# Changing an antibody against an archaeal cupin protein

The target is a cupin domain-containing protein from a Euryarchaeota archaeon.

Target sequence: MGAIVRNLPEEPWEKGIGPGIVDKKIMGPNDSNFMLMGLAKMEPGVKSPPHRHRYTQVFYFVDGKGQVVVDGEKHEVGPGSVVRFVHAEEHTVINPGPGPLTLIEVRVLPRGQTVWE

Starting antibody Fv, numbered sequentially along each chain: VH: QVQLVQSGAEVKKPGASVKLSCKASGYTFTEYSMHWVRQAPGQSLEWLGWIDPENGKTQYSQKFQDRVTITRDTSARTSYMELSSLRSGDTAVYFCARGDTGSPTSYFDYWGKGTLVTVSS VL: DIQMTQSPDSLAVSLGERATINCKSSQSLLHLWYLINLLAWYQQKPGQPPKVLIYWASSRYSGVPDRFSASGSGTDFTLTISSLQAADVAVYYCHQSLKSPLTFGQGTKVEIK

Predicted complex (target, then binder):
Amino acid sequence: MGAIVRNLPEEPWEKGIGPGIVDKKIMGPNDSNFMLMGLAKMEPGVKSPPHRHRYTQVFYFVDGKGQVVVDGEKHEVGPGSVVRFVHAEEHTVINPGPGPLTLIEVRVLPRGQTVWE
Amino acid sequence: QVQLVQSGAEVKKPGASVKLSCKASGYTFTEYSMHWVRQAPGQSLEWLGWIDPENGKTQYSQKFQDRVTITRDTSARTSYMELSSLRSGDTAVYFCARGDTGSPTSYFDYWGKGTLVTVSS
Amino acid sequence: DIQMTQSPDSLAVSLGERATINCKSSQSLLHLWYLINLLAWYQQKPGQPPKVLIYWASSRYSGVPDRFSASGSGTDFTLTISSLQAADVAVYYCHQSLKSPLTFGQGTKVEIK
């Protein structure tokens, strides 16, 4: 069997990194040494803790409207919006509501790196 | 305003048990983990365990696993910690602390003021 | 168990000068899913509970003055107070939350010289 087919809406949400945040793993730590991928959902009124990191991270917004603050600059996001972090930008994601904000999150090792740090 | 209000000081004899309470307010009780941490006089902080208030699941430090029980009452927004078979080395201030996630691996953003438990014969 | 070792045990610094506290863990603190280091720093004054300063190794908690900063990854972490004030006299603890049992460093007492 070469392919694995999953229907994420049929799978339960798991508790995410913070209150009001849940996720589902698409590519977990045991699936690849180079990337992680998940589907995240943020409840209305939730703000992710501001932070920064050296690895590359990409958000692809699937549903809802929200805001991403990047190095203090606010950007409106919605379905089809893409945000890419490559230079350790400080960032936070804000869901002002009224509905959930859903995004795909990808984390990748930069070219030529073998450790996430 | 997040508050964690802890029960009053206790004086116990060796071999007794103590049950401490921590009442939460100002947030959705079931969305955050509750941890219990103690500090003996002049010493560092020592983690006892945590509870997920949503489902009542607990995890204890192996050092205390035979003697500690953490519970909660969701309608009262209160967590309880019971420590049995007390000995003089259990004299400490016992804190409750809120984790900022539903995971036992979170940091503690709000703490109760602590409850002094003194164990002496 | 993950051991947390702070250095120095105590530190005397003149008002307005830089204070640097180191913390070393016996294992990497990197969470393999969220890719964050599960290391926090707490300040504790006599008779008070601890108060979080830093989460995820380098992120300042809300309301913490910007003279507090922190860095590090893996096993080596640093808390810096860029310009010590009288209100910063306290004991500082690092804390790992990656693996049970959750563990704290032994503490670093910061005093005014």

All structures here were modeled, so every effect on binding is a prediction, not a measurement.

## Light-chain L30G

Light-chain L30, in CDR-L1, only grazed the target's W116. With glycine in its place, the mutant ranked far lower than the starting design.

G30 still brushed W116, while CDR-H3 rearranged its contacts: heavy-chain D100 met target P19, S103 made a backbone hydrogen bond with target G16, and T101 left target G18. These shifts do not readily explain so large a drop. Glycine may have loosened a loop that positions other residues.

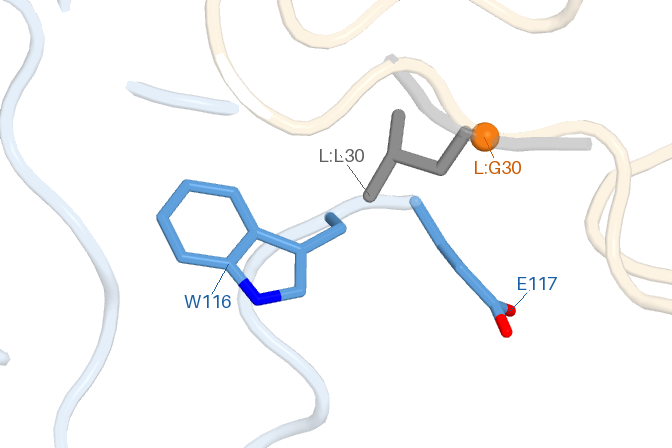
Light-chain L30G near target W116 and E117, with the old side chain in gray, the new one in orange and target residues in blue. Each close-up shows one of several predicted models, with close polar atoms joined by dashes; a bond that most other predictions lack is treated as absent in the text.

## Light-chain L35H and S59T

Light-chain L35 nestled among target L36, Y55, R107 and W116, while light-chain S59 hydrogen-bonded to the backbone of target P50. Changing them to histidine and threonine sent the mutant far down the ranking.

The antibody could no longer be placed reliably on the target. Polar histidine may suit leucine's largely hydrophobic surroundings poorly, or threonine's extra methyl may have crowded the hydrogen bond. Neither was tested alone.

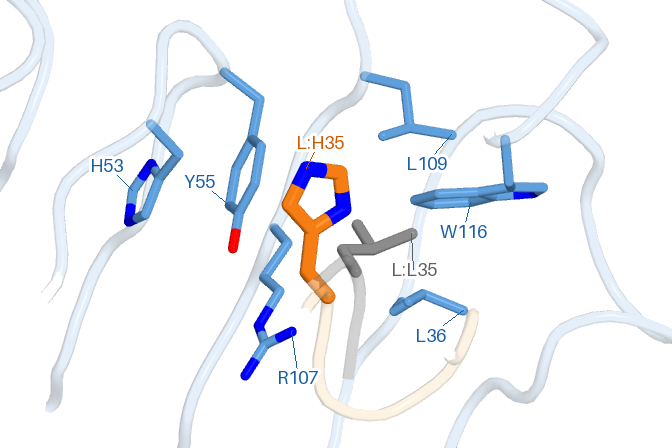
Light-chain L35H with target L36, H53, Y55, R107, L109 and W116.

## Heavy-chain T101D

In CDR-H3, heavy-chain T101 rested against G18 in a glycine-rich target loop. The aspartate mutant ranked lower.

D101 touched both G18 and P19, but neither offers a positive charge. Partly shielding a carboxylate from water without a partner probably cost more than the added contact returned.

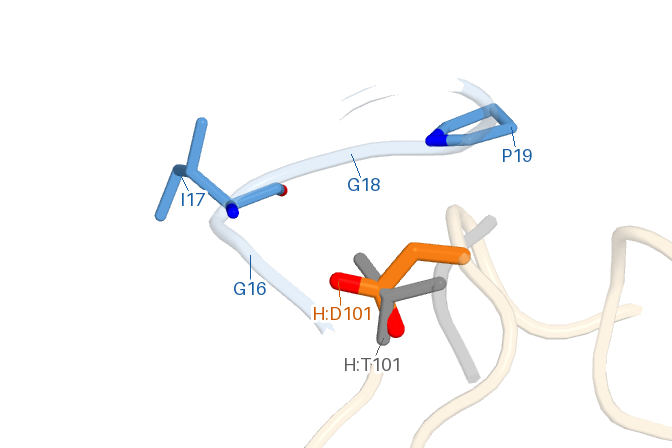
Heavy-chain T101D beside target G16, I17, G18 and P19.

## Light-chain W33E and L35F

Light-chain W33 lay across target K25, G28, P29, L36, M37 and G38, hydrogen-bonded to D23, and used its backbone to bond with R107. It became glutamate, while light-chain L35, beside target Y55 and W116, became phenylalanine. The pair ranked far lower.

No dependable binding arrangement emerged. Glutamate replaced a broad ring with a charge, and phenylalanine may have overfilled leucine's space. Either could have been responsible.

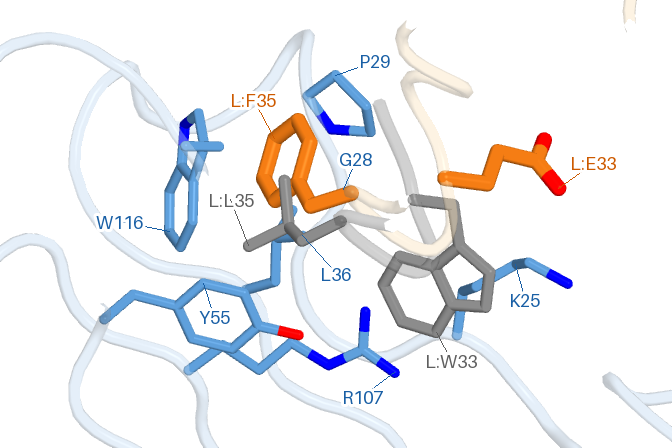
Light-chain W33E and L35F with target K25, G28, P29, L36, Y55, R107 and W116.

## Light-chain W33T

This time light-chain W33, which covered the patch around target K25, L36 and M37, was changed alone, to threonine. Again the result ranked far below the starting design.

The modeled placement was uncertain, so no new contacts could be trusted. Threonine is probably too short to span the patch, which suggests that a large ring here helps anchor the antibody.

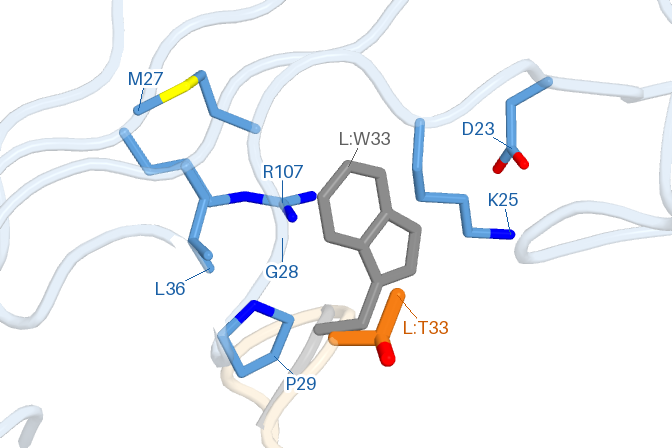
Light-chain W33T with target D23, K25, M27, G28, P29, L36 and R107.

## Heavy-chain Y32F

Heavy-chain Y32, in CDR-H1, leaned on target P19. Removing its hydroxyl to give phenylalanine left the ranking about the same, and the change was not kept.

F32 held the same contact. Aromatic faces sit well against proline rings, and the hydroxyl apparently added little.

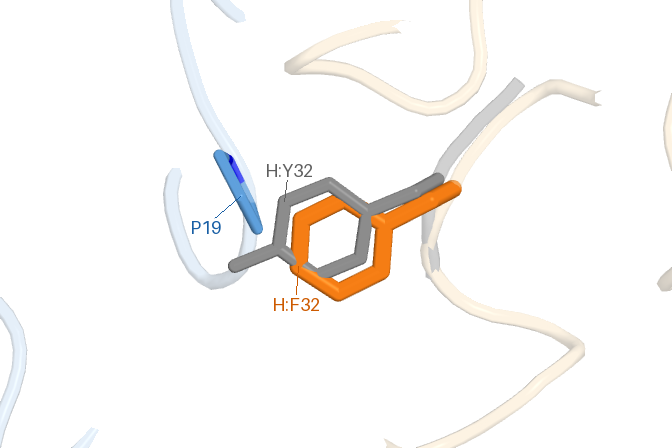
Heavy-chain Y32F beside target P19.

## Light-chain L30K and Y34Q

Light-chain Y34 lay against target G16 and I17 and hydrogen-bonded to D23 and the backbone of I17, while its own backbone bonded to target Y55. It became glutamine, and light-chain L30, at the edge of target W116, became lysine. This mutant ranked far lower.

Its position on the target was unresolved. Glutamine can form hydrogen bonds but lacks tyrosine's rigid, flat surface. However, losing L30 had already been costly with glycine, so the drop cannot be assigned to Y34Q.

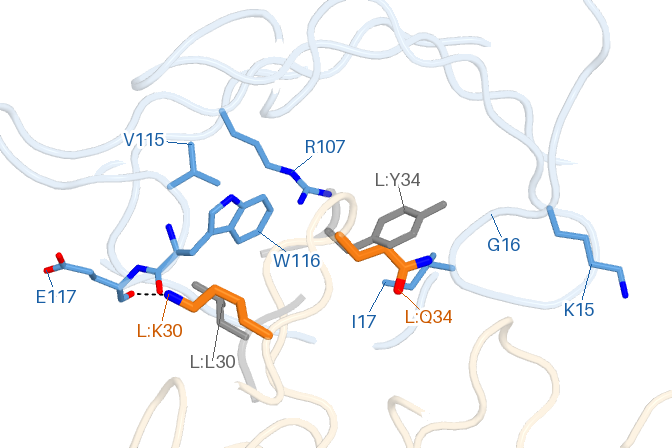
Light-chain Y34Q and L30K with target K15, G16, I17, R107, V115, W116 and E117.

## Light-chain L32T

Light-chain L32, in CDR-L1, sat against target P29. Threonine ranked about level with it, so the starting sequence remained the best design so far.

T32 also reached P29. A modest contact, which threonine's methyl group could supply, seemed to be enough here.

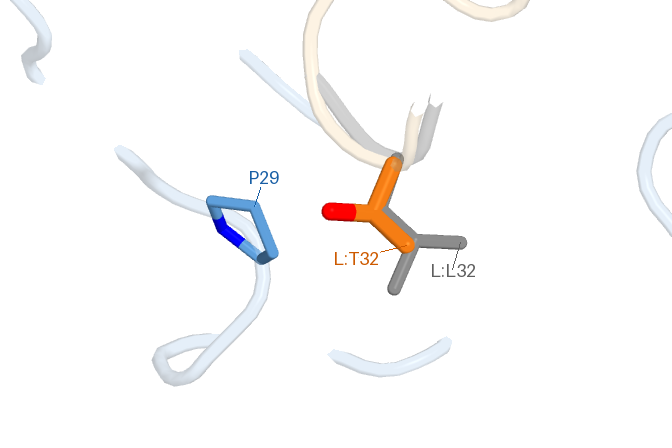
Light-chain L32T beside target P29.

## Heavy-chain E31F and T101G

Heavy-chain E31, in CDR-H1, skimmed target P19, and heavy-chain T101 contacted neighboring G18. With phenylalanine and glycine in their places, the mutant ranked higher and became the best design so far.

F31 had no consistent target contact in this model, and G101 only brushed G18 and P19, so the contacts do not explain the gain. Removing a charge or some bulk near this uncharged loop may have helped, which would fit the earlier drop with T101D. The two changes were not separated.

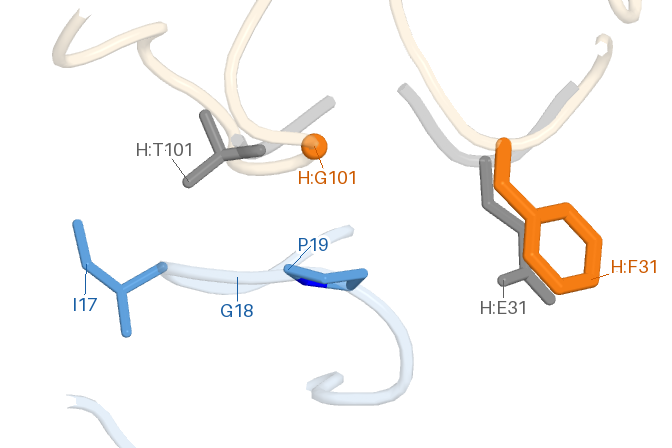
Heavy-chain T101G and E31F near target I17, G18 and P19.

## Light-chain W33Y

In the updated design, light-chain W33 still covered target K25, G28, P29, L36, M37 and G38 and kept its backbone bond to R107, though it no longer bonded to D23. Tyrosine lifted the ranking higher and was carried forward.

Y33 retained the contacts with K25, P29, L36, M37 and R107 and added hydrogen bonds to the backbone of M37 and G38. Neighboring light-chain Y34 gained a hydrogen bond to target K25. Unlike threonine, tyrosine preserved an aromatic face. Its smaller ring may have fitted more comfortably, with the hydroxyl a possible bonus.

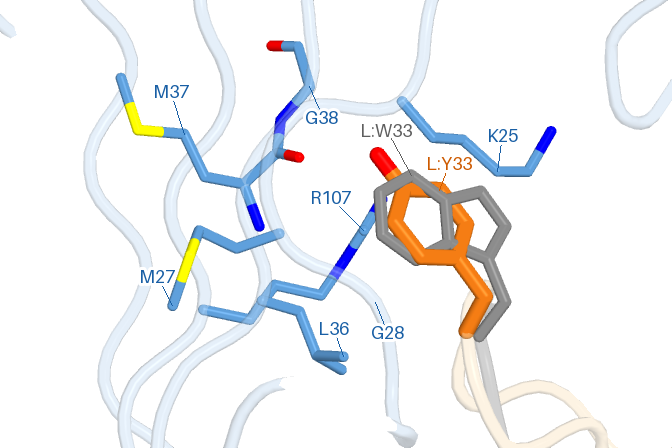
Light-chain W33Y with target K25, M27, G28, L36, M37, G38 and R107.

## Heavy-chain D100L and T105S

Within CDR-H3, heavy-chain D100 lightly touched target G18 and P19, while T105 made no lasting contact. Changed to leucine and serine, they ranked higher, and both joined the best design so far.

L100 settled against target P49, and S105 grazed target I17. Light-chain Y34 lost its bond to K25 but regained its backbone bond to target Y55. Trading an unpaired charge for a hydrophobic contact with proline is a plausible reason for the gain, although T105S may have contributed.

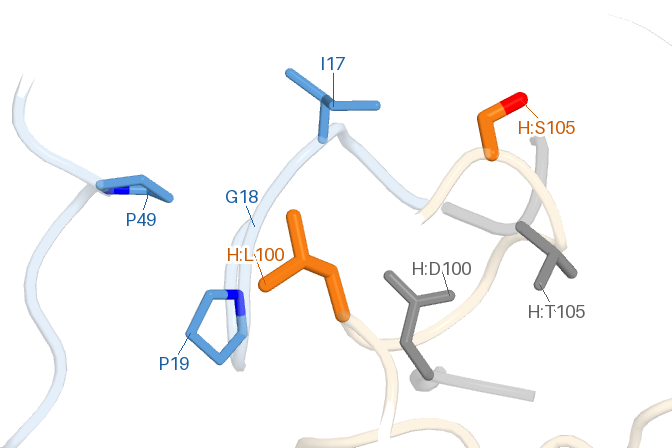
Heavy-chain D100L and T105S with target I17, G18, P19 and P49.

## Heavy-chain S105F and light-chain Y33F

Heavy-chain S105 had only a glancing contact with target I17, while light-chain Y33 combined ring contacts with hydrogen bonds to the backbone of target M37 and G38. Phenylalanine at both positions ranked about the same, and neither change was kept.

F105 still only skimmed I17. F33 lost those hydrogen bonds and the P29 contact but stayed against K25, L36 and M37, with its backbone bonded to R107. The ring therefore seemed more important than the hydroxyl, unless F105 masked a loss.

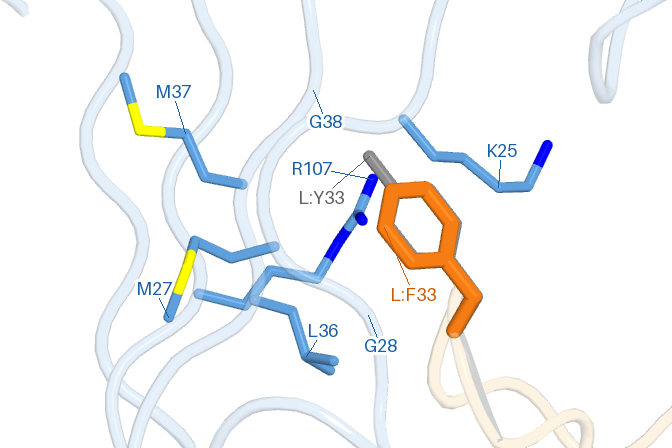
Light-chain Y33F with target K25, M27, G28, L36, M37, G38 and R107.

## Heavy-chain Y32I and light-chain Y55K

Heavy-chain Y32 rested on target P19, and light-chain Y55 rested on target P49 while hydrogen-bonding to the backbone of P50. Isoleucine and lysine, respectively, put the mutant far lower than the best design so far.

The antibody shifted on the target. I32 had no stable contact, and K55 scarcely reached P49. Heavy-chain F31 lost contacts it had by then acquired with target P19 and V46, and light-chain Y34 lost its backbone bond to target Y55. Both changes removed an aromatic ring from a proline, a likely cause, though their shares are unknown.

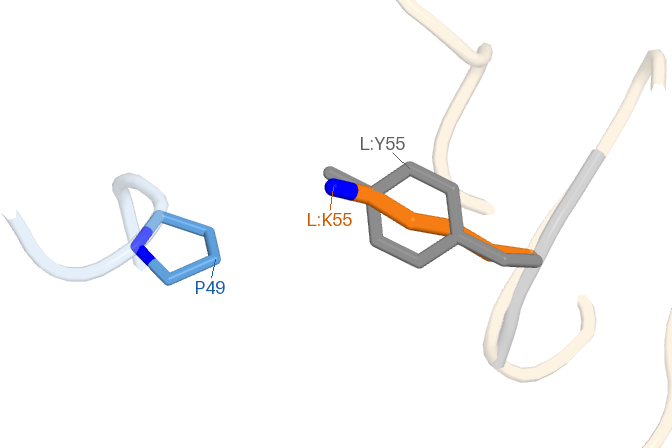
Light-chain Y55K near target P49, with the old binder laid onto the new pose.

## Heavy-chain L100I and G102N

In CDR-H3, heavy-chain L100 contacted target P49, and G102 just brushed target K15. The ranking held about steady with isoleucine and asparagine, so neither was adopted.

I100 made only light contacts with I17, G18, P19 and P49, while N102 lay against K15. A small loss and a small gain may have canceled, or neither change mattered much.

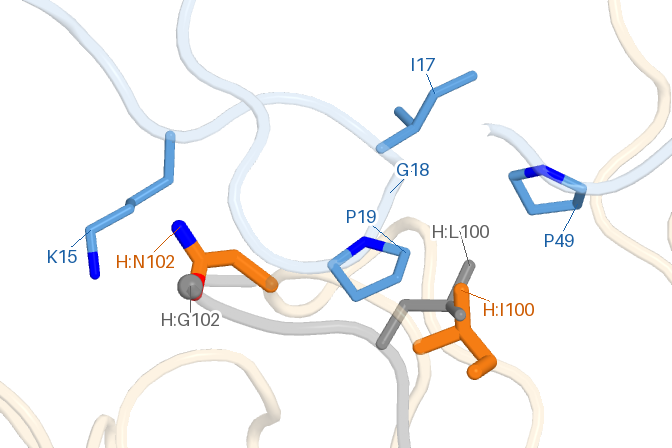
Heavy-chain L100I and G102N with target K15, I17, G18, P19 and P49.

## The resulting design

The best design overall carried heavy-chain E31F, D100L, T101G and T105S, plus light-chain W33Y. It ranked far higher than the start, with a confidently predicted interface in which heavy-chain F31 contacted target P19, G20, E43 and V46.

Final sequence: VH: QVQLVQSGAEVKKPGASVKLSCKASGYTFTFYSMHWVRQAPGQSLEWLGWIDPENGKTQYSQKFQDRVTITRDTSARTSYMELSSLRSGDTAVYFCARGLGGSPSSYFDYWGKGTLVTVSS VL: DIQMTQSPDSLAVSLGERATINCKSSQSLLHLYYLINLLAWYQQKPGQPPKVLIYWASSRYSGVPDRFSASGSGTDFTLTISSLQAADVAVYYCHQSLKSPLTFGQGTKVEIK

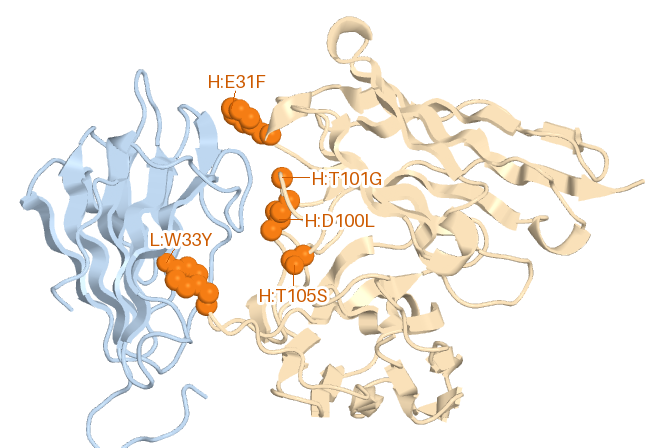
The whole final complex, with the target in pale blue, the binder in pale orange and side chains that differ from the start as orange spheres.

## What this target wants

The predictions favor an aromatic ring at light-chain 33, over target K25, L36 and M37. Tyrosine outranked tryptophan, and phenylalanine appeared tolerable. They also favor keeping light-chain Y34 against target G16, I17 and D23, and light-chain L35 among target L36, Y55, R107 and W116, although those positions were only changed in pairs.

The target's prolines drew rings and hydrophobic side chains: heavy-chain F31 and Y32 at P19, and heavy-chain L100 with light-chain Y55 and W56 at P49. Heavy-chain D52 and E54 formed salt bridges with target K15 in both the starting and final models, but were never varied.

The predictions argue against unpaired acidic residues near target G18 and P19, small or charged replacements for the contacting aromatics, and glycine at light-chain 30, however slight that position's contact looks.